User: What surface does this nanobody cover on its target, a methylated-DNA--[protein]-cysteine S-methyltransferase from Verrucomicrobiota?

Target sequence: MLCYDTYVLGNLTCTYVFTDVGLVSFEPEAKATKWRPSADWRRRLDDHFSGKSKLTDFDMAGTAFQKTVWRAIADIPRGETRTYTELAQIVGKPKAARAVASACAQNPLLFVIPCHRVVAKHGLGGYKYGTALKQQLLEQELC

Starting nanobody: DVQLQASGGGSVQAGGSLRLSCVASQNSLRAFSSGWYRQVPGSQRERVALILLGLTSYAGSVEGRFTISRDNAKNSIYLQMNNLKPEDSAVYYCRAETRDTYWGQGTQVTVSS

Co-folded model of the target and the binder:
């Protein structure tokens, strides 16, 4: 059964979807959805964003390669980065850096899976919501 | 396009307080981050305070004296500046990050000793 709720991060009203298996999506937009409203996950998200615990229960749609990449990104600690090439090595596909970058762009769990922590060898690389935001996220994590 | 309107600057003696306001011209500003920056002539803008995804941070030089806040109903962010010092004198700019970067026009703060 697909459930949904909204979650406020500062000035954003985000929309997320979950199942009894885990988190399906987290998006920075208030969306009308036909899924069942449920507040059951609100504390888990509070604990995740406050750093009290780390979410690990995901029910993402994607290829096996994409899910492997997203789970590897989820393991990058706050204040650290990995290059696309390093992440490709970590997931056992050392020549697949472009495919890793494509998987980052398809991240279904914005902020929860910290794709802003994946960077190019010589610079930030891209980010779905702009490189200025990516830089602010990384800078805040170094404080 | 989003227009940011900063106000609340002025002249004050050292030890005084000011409250800056920044209003977005759109009905609802959906920003990933909002903040206050300041600039003295001949220097680069420096970040003073930031709200990023609900978490606040401050430059070390203002921590404990300045407080950033937001009023979503008024589409506004504020900077409460207490115990002002002459080195706080600058033009203060608000900034918002959506997918794009938006700056306010600035408001002058002058602190006399």
């Amino acid at each position: 059964m697909l459930c949904y709720d909204t979650y406020v991060l500062g000035n954003l009203t985000c929309t997320y979807v979950f199942t009894d298996v885990g988190l399906v999506s987290f998006e920075p937009e208030a969306k009308a959805t036909k899924w069942r409203p449920s507040a059951d996950w609100r504390r888990r998200l509070d604990d995740h964003f406050s750093g009290k615990s780390k979410l690990t229960d995901f029910d993402m749609a994607g290829t096996a390669f994409q899910k492997t990449v997203w789970r590897a990104i989820a393991d990058i600690p706050r204040g650290e980065t990995r290059t696309y090439t390093e992440l490709a090595q970590i997931v056992g596909k050392p020549k697949a850096a472009r495919a890793v970058a494509s998987a980052c762009a398809q991240n279904p769990l914005l902020f929860v899976i910290p794709c802003h922590r994946v960077v190019a060898k010589h610079g930030l690389g891209g980010y779905k919501y702009g490189t200025a935001l990516k830089q602010q996220l990384l800078e805040q994590e170094l404080c | 396009d989003v227009q940011l309107q900063a106000s609340g600057g002025g002249s004050v003696q050292a030890g005084g307080s000011l409250r800056l306001s920044c209003v977005a011209s759109q009905n609802s500003l959906r920003a990933f981050s909002s903040g206050w920056y300041r600039q003295v002539p001949g220097s680069q803008r420096e970040r003073v305070a930031l709200i990023l995804l609900g978490l606040t941070s401050y430059a070390g030089s203002v921590e404990g004296r300045f407080t950033i806040s937001r009023d979503n109903a008024k589409n506004s962010i504020y900077l409460q500046m207490n115990n002002l010092k002459p080195e706080d004198s600058a033009v203060y700019y608000c900034r918002a990050e959506t997918r794009d970067t938006y700056w306010g026009q600035g408001t002058q703060v002058t602190v006399s000793s």

Model: It covers a helical face that includes the target's Leu133, Gln136, Leu137 and Gln140, along with neighbouring loop and strand residues such as Asn11, Leu12, Pro28, Phe111 and Tyr129. Numbering is sequential along each chain. All structures and outcomes here come from comparing computed interfaces, and none is measured. Each design is judged against its parent, the best design so far.

User: Judge p.Arg30Ile, p.Ala31Gly and p.Leu53Phe together: does binding drop?

Model: Yes, predicted binding drops sharply, and no reliable complex emerges. In the parent, CDR1 residues Arg30 and Ala31 only graze the target's Asn11 and Leu12, while Leu53 in CDR2 rests against its Phe111. A bulkier ring may not fit there, but any of the three swaps could be responsible.

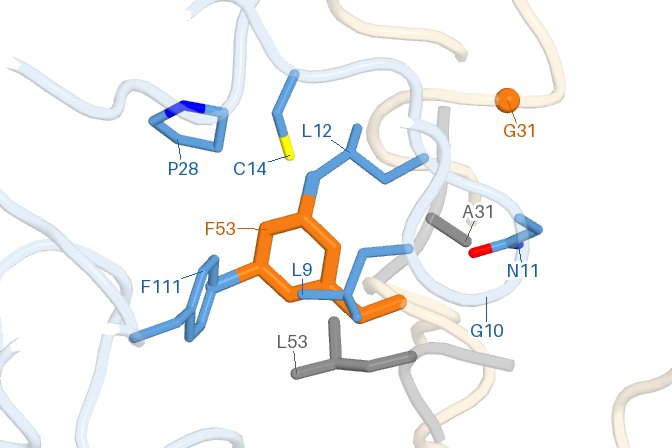
The p.Leu53Phe and p.Ala31Gly swaps near the target's Asn11 and Phe111, with old side chains gray, new ones orange and target residues blue. Only one of the repeated predictions is pictured each time, with dashes for its possible hydrogen bonds; the text goes by what most predictions agree on, which may be fewer bonds.

User: Is p.Leu50Asp with p.Leu53Phe likely to harm binding?

Model: Yes, it is likely very harmful, with no dependable pose. Leu50 in CDR2 lies at the edge of the target's Gln136, and a charge there could be costly to bury. Phe53 is common to both failures, which makes it suspect without proving it the cause.

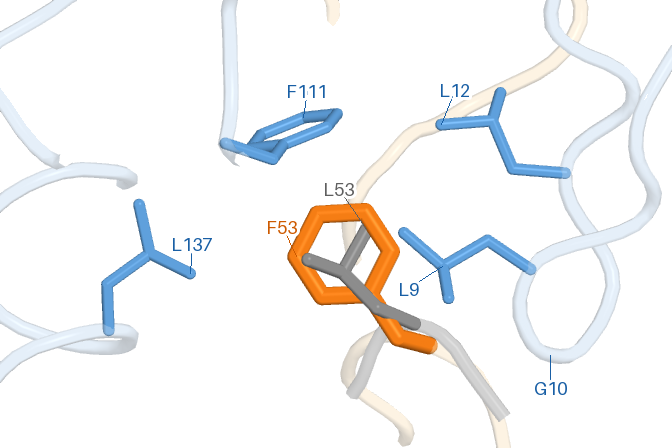
The p.Leu53Phe swap beside the target's Leu9, Phe111 and Leu137.

User: Is the design with p.Ala31Leu, p.Leu52Ile and p.Thr98Ile expected to keep, gain or lose binding?

Model: It is expected to lose a great deal, and its placement is uncertain. Ala31 and CDR3's Thr98 hardly reach the target, whereas Leu52 in CDR2 nestles against the target's Gln136, Leu137 and Gln140. Isoleucine branches closer to the backbone and might spoil that fit.

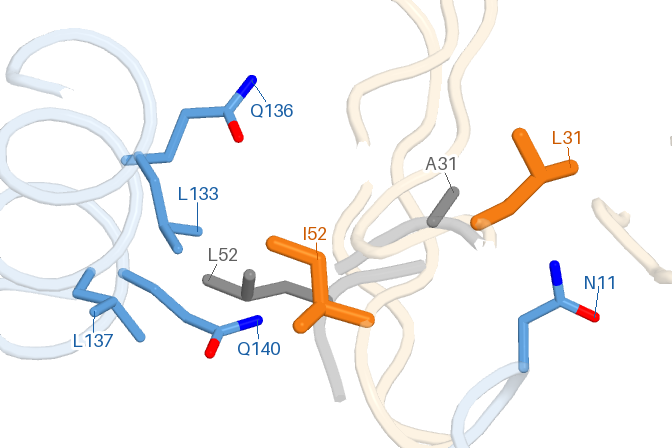
The p.Leu52Ile and p.Ala31Leu swaps on the parent's pose, near the target's Asn11, Gln136, Leu137 and Gln140.

User: Tell me what p.Arg30Leu with p.Arg95Phe does to affinity.

Model: It lowers predicted affinity greatly, leaving no trustworthy pose. Arg30 only skims the target's Asn11 and Leu12, and Arg95 in CDR3 its Ala132 and Gln136. Two charged side chains become hydrophobic, but such faint contacts do not explain the loss.

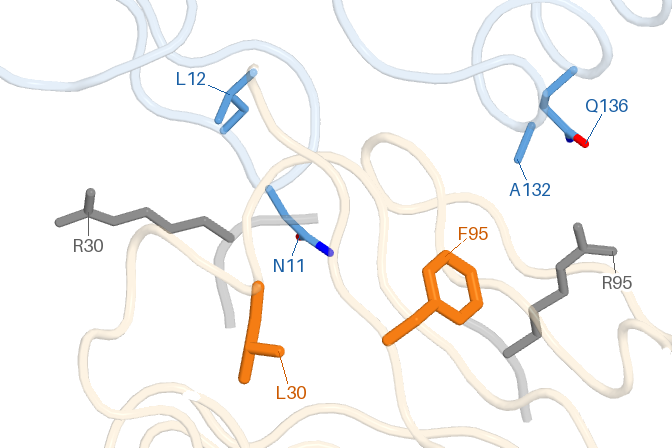
The p.Arg30Leu and p.Arg95Phe swaps with the target's Asn11, Leu12, Ala132 and Gln136.

User: Does p.Arg30Ser with p.Leu53Ala enhance affinity over the parent?

Model: No, predicted affinity is much diminished, and the nanobody finds no convincing position. Alanine is probably too short to reach the target's Phe111 as Leu53 does, although the serine may contribute to the loss.

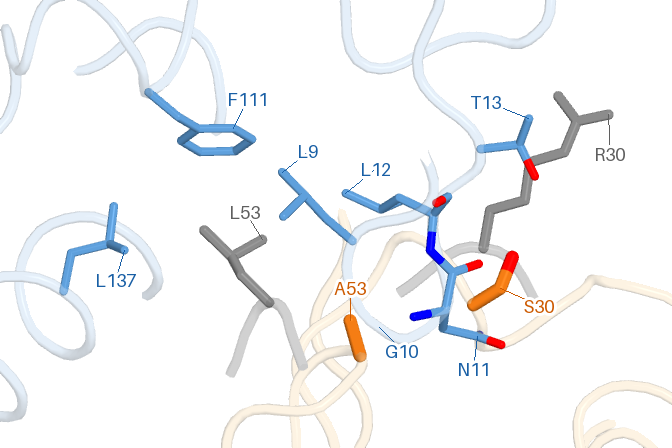
The p.Leu53Ala and p.Arg30Ser swaps on the parent's pose, near the target's Asn11, Leu12 and Phe111.

User: Does binding drop with p.Ser33Asp and p.Arg95Lys?

Model: Yes, it drops steeply in the prediction, with no reliable pose. Ser33 in CDR1 hydrogen-bonds to the target's Gln136, and aspartate brings extra bulk and charge to that spot. This seems more disruptive than exchanging one positive residue for another at 95, but neither swap is tested alone.

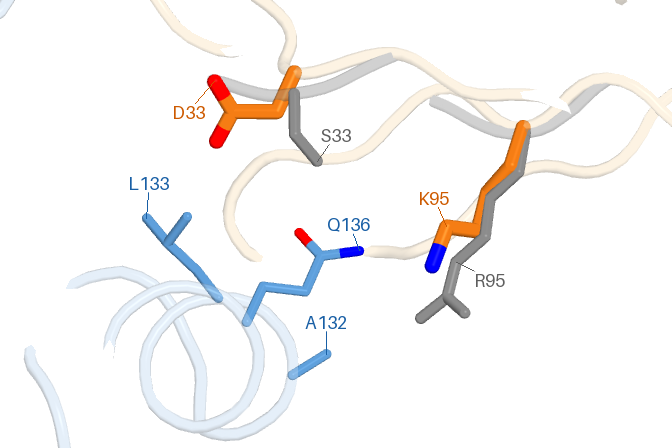
The p.Ser33Asp and p.Arg95Lys swaps on the parent's pose, beside the target's Ala132, Leu133 and Gln136.

User: Are p.Ala31Val, p.Leu50Ile and p.Leu55Met likely to be harmful together?

Model: No, they are likely neutral. Val31 packs against the target's Asn11 and adds a backbone hydrogen bond to it, while Ile50 loses its light touch on Gln136. In CDR2, Met55 trades packing on the target's Gln140 for a backbone hydrogen bond. The binder's Arg30 also reaches Pro28 and forms a salt bridge with Glu29. These changes bring no net predicted gain, so the starting design remains the parent.

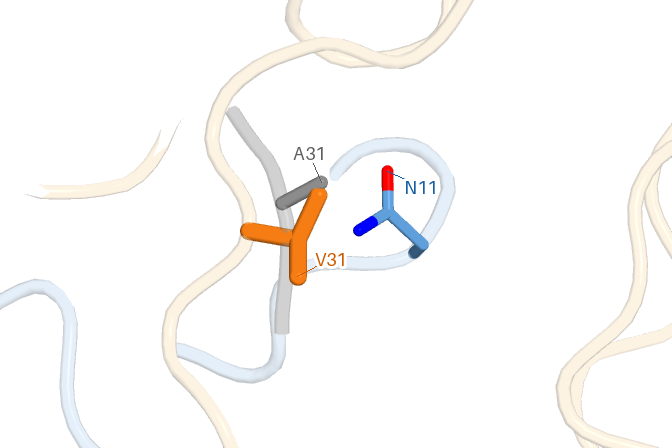
The p.Ala31Val swap beside the target's Asn11.

User: Should p.Leu53Tyr with p.Glu97Phe keep, gain or lose binding?

Model: It is predicted to lose heavily, with no credible complex. Glu97 in CDR3 just brushes the target's Ala132 and Gln136, and Leu53 leans on its Phe111. Either new ring could crowd its surroundings.

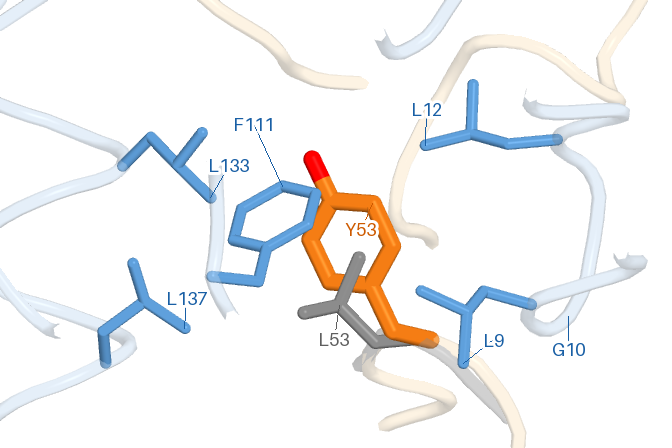
The p.Leu53Tyr swap on the parent's pose, among the target's Leu9, Phe111 and Leu137.

User: What do p.Leu53Ile and p.Gly54Lys do to affinity?

Model: They lower it greatly in the model, which cannot place the nanobody with confidence. Isoleucine reshapes the side chain that meets the target's Phe111. Lysine adds a long, charged chain where Gly54 passes close to the target's Gly10, and may also restrict the CDR2 backbone.

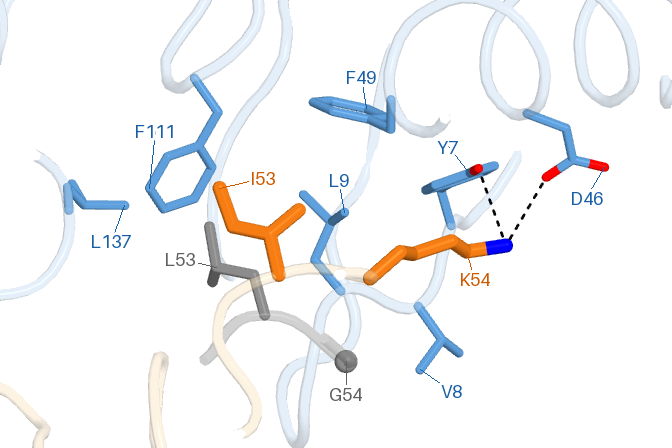
The p.Leu53Ile and p.Gly54Lys swaps with the target's Leu9, Phe49, Phe111 and Leu137.

User: Do p.Ala31Leu, p.Arg95His and p.Glu97Ile enhance affinity?

Model: Yes, predicted affinity is enhanced, and all three carry into the new parent. Leu31 packs against the target's Asn11, which alanine only grazed. Ile97 lies on Ala132, Leu133 and Gln136, plausibly suiting this partly hydrophobic helix face better than a charged glutamate. His95 only brushes Gln136. In the framework, Tyr37 gains a hydrogen bond to Gln136, while Arg47 loses its salt bridge to the target's Glu139.

The credit cannot be divided, but Leu31 is evidently tolerated here, which shifts suspicion for its earlier failure toward Ile52 or Ile98.

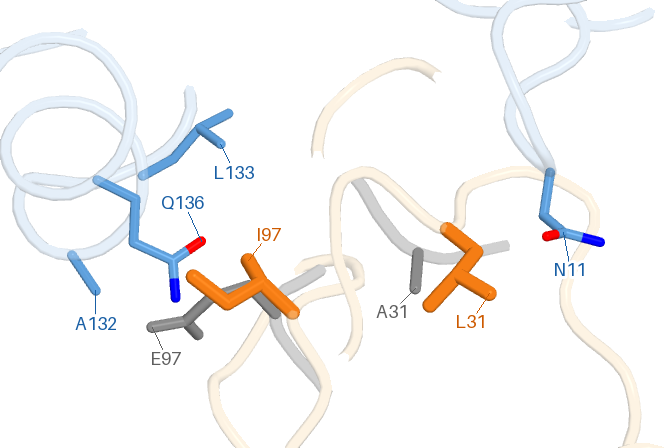
The p.Glu97Ile and p.Ala31Leu swaps with the target's Asn11, Ala132, Leu133 and Gln136.

User: Judge p.Leu53Met, p.His95Ser and p.Ile97Tyr: does binding drop?

Model: Yes, predicted binding falls a long way. Met53 keeps the target's Phe111 but exchanges Leu9 for Phe49 and Leu137. Ser95 makes no lasting contact. Tyr97 still covers Ala132 and Leu133 and hydrogen-bonds to the backbone of Tyr129, but leaves Gln136. The binder also loses hydrogen bonds from Tyr37 to Gln136 and from framework Asn72 to Asn11. The thinner support around Gln136 may outweigh the new contacts.

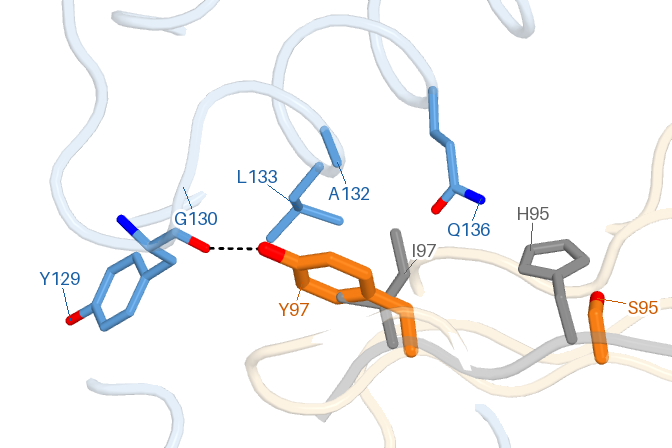
The p.Ile97Tyr and p.His95Ser swaps near the target's Tyr129, Ala132, Leu133 and Gln136.

User: Is p.Ser33Gly with p.Leu50Val likely to be harmful?

Model: Yes, likely very harmful. Glycine lacks the hydroxyl that bonds to the target's Gln136, and valine hardly reaches that residue, on which Leu50 packs in this parent. Ile97 also slips off Ala132. New contacts from the binder's Arg30 to Pro28 and Arg99 to the Lys128 backbone do not compensate. Both swaps withdraw from Gln136, again suggesting that it is an anchor.

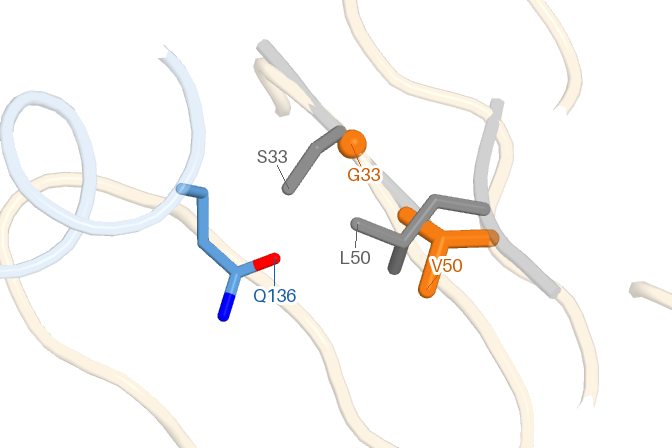
The p.Leu50Val and p.Ser33Gly swaps around the target's Gln136.

User: Is p.Arg30Phe with p.Leu52Tyr expected to keep, gain or lose binding?

Model: A large loss is expected, with no dependable pose. In this parent, Arg30 packs on the target's Leu12, hydrogen-bonds to the Pro28 backbone and pairs with Glu29. Phenylalanine can make neither polar interaction, and tyrosine may be too large for Leu52's place on the helix.

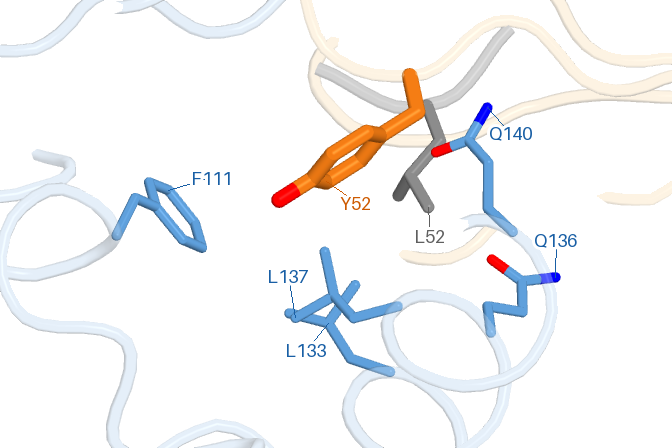
The p.Leu52Tyr swap on the parent's pose, against the target's Gln136, Leu137 and Gln140.

User: Tell me what p.Phe32Met with p.Leu50Phe does to affinity.

Model: It lowers computed affinity sharply. Phe32 in CDR1 sits among the target's Leu12, Pro28, Phe111, Tyr129 and Leu133. Methionine keeps the others but misses Phe111, so it may fill this hydrophobic hollow less well than a ring. Phe50 still packs on Gln136, though its bulk could share the blame. The return of the Arg47 salt bridge to Glu139 does not rescue the design.

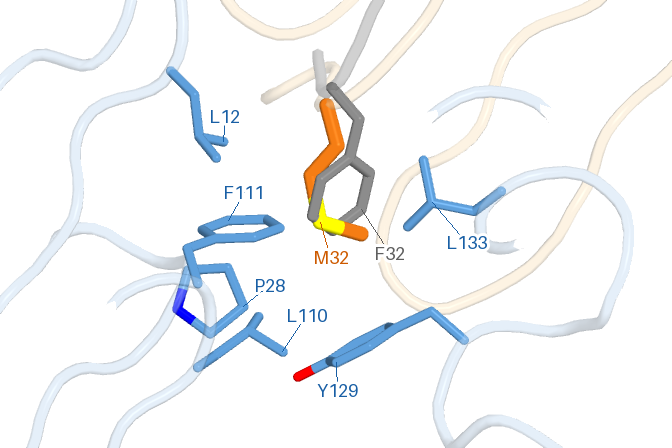
The p.Phe32Met swap among the target's Leu12, Pro28, Phe111, Tyr129 and Leu133.

User: Do p.Leu50Gly, p.Ser57Gly and p.Ile97Thr improve on the parent's affinity?

Model: No, predicted affinity is far weaker and the pose is unreliable. Glycine removes the side chain with which Leu50 meets the target's Gln136, and threonine offers Ala132 and Leu133 less hydrophobic surface than Ile97. Ser57 in CDR2 only skims Gln140, so it has less contact to lose.

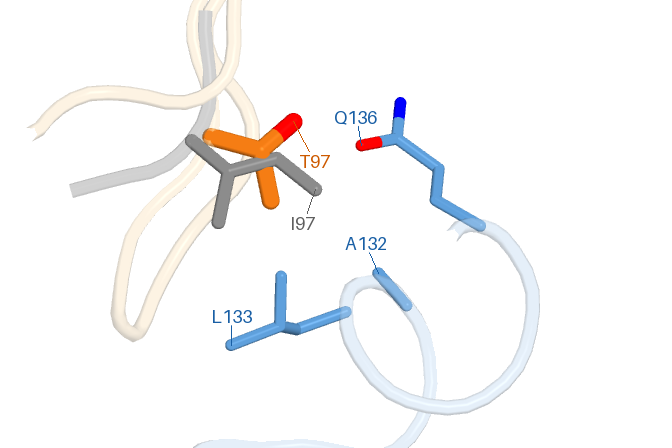
The p.Ile97Thr swap on the parent's pose, beside the target's Ala132, Leu133 and Gln136.

User: Does binding drop with p.Thr56Pro and p.Ser57Gly?

Model: No, predicted binding climbs, and this becomes the parent. Both CDR2 positions barely reach the target's Gln140 before or after, so their contacts do not explain the gain. Proline restricts the backbone and glycine frees it, which together might favor a useful conformation. In the framework, Arg47 regains its salt bridge to Glu139, while Arg70 stops packing on Asn11.

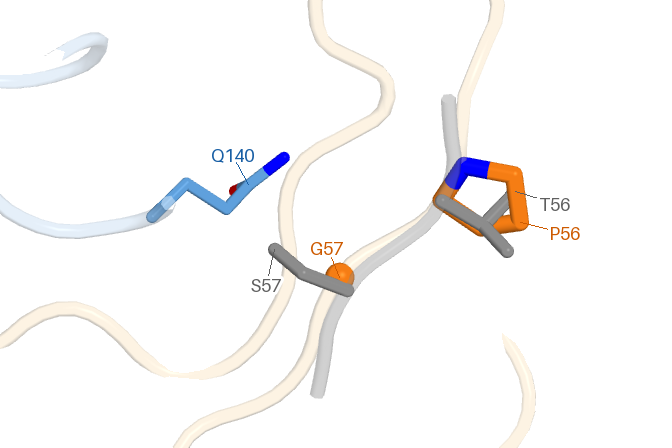
The p.Ser57Gly and p.Thr56Pro swaps near the target's Gln140.

User: Is p.Arg30Asn with p.Thr101Ile likely to be harmful?

Model: No, it is likely beneficial, and both swaps join the parent. Asn30 stays against the target's Leu12 but gives up arginine's hydrogen bond to the Pro28 backbone, so that bond appears dispensable. Ile101 in CDR3 only grazes Ala132, as threonine did. The binder's Arg70 packs on Asn11 again, but the contacts offer no clear reason for the gain.

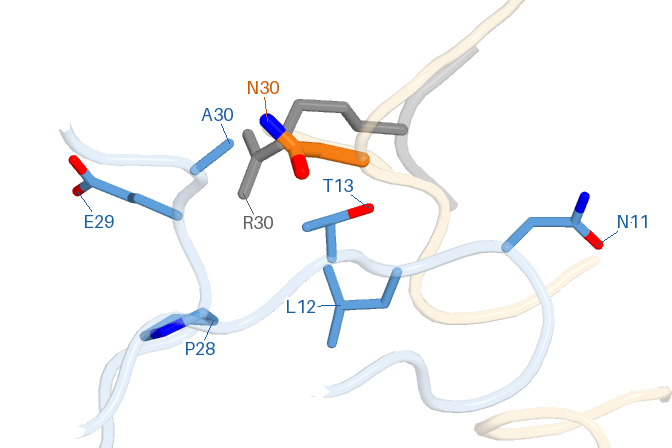
The p.Arg30Asn swap near the target's Asn11, Leu12, Pro28 and Glu29.

User: Should p.Leu31Phe with p.Ser34Thr keep, gain or lose binding?

Model: It is predicted to lose binding, so the parent stays. Like leucine, Phe31 packs on the target's Asn11 and keeps a hydrogen bond between their backbones. Neither serine nor threonine at 34 in CDR1 holds a target contact. The binder's Leu53 even gains packing on Leu137, and Ile101 on Ala132, so the contacts leave this loss unexplained.

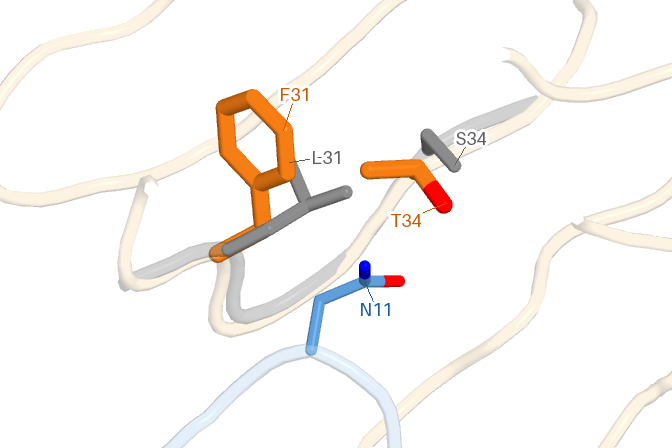
The p.Leu31Phe and p.Ser34Thr swaps with the target's Asn11.

User: Which design is best overall?

Model: The one carrying p.Arg30Asn, p.Ala31Leu, p.Thr56Pro, p.Ser57Gly, p.Arg95His, p.Glu97Ile and p.Thr101Ile. It is predicted to bind far better than the start, with a confidently modelled interface.

Final sequence: DVQLQASGGGSVQAGGSLRLSCVASQNSLNLFSSGWYRQVPGSQRERVALILLGLPGYAGSVEGRFTISRDNAKNSIYLQMNNLKPEDSAVYYCHAITRDIYWGQGTQVTVSS

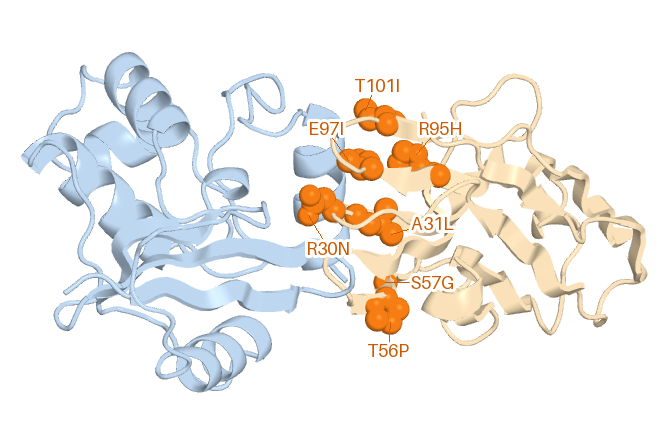
The final complex, with the target pale blue, the binder pale orange and side chains that differ from the start as orange spheres.

User: What does this target want from a binder?

Model: The predictions favor hydrophobic packing beside two polar anchors, the target's Gln136 and Asn11. In the best design, the binder's Ser33, Tyr37 and His95 hydrogen-bond to Gln136, while Leu50 and Leu52 pack against it. Asn11 takes hydrogen bonds from Arg70, Asn72 and the backbone of Leu31, whose side chain also rests on it.

For packing, they favor an aromatic Phe32 in the hollow lined by the target's Leu12, Pro28, Phe111, Tyr129 and Leu133, and an aliphatic Ile97 on Ala132 and Leu133. Leucine is favored at 52, against Leu137 and Gln140, and at 53, against Leu9 and Phe111. Asn30, Pro56, Gly57 and Ile101 accompany predicted gains for less obvious reasons.

The predictions argue against stripping side chains from around Gln136, against aromatic rings at 50 or 97, and against hydrophobic residues at 30. Every design replacing Ser33, Leu52 or Leu53 also fares far worse. Because swaps always come in groups, these are patterns across designs, and no single residue's effect is isolated.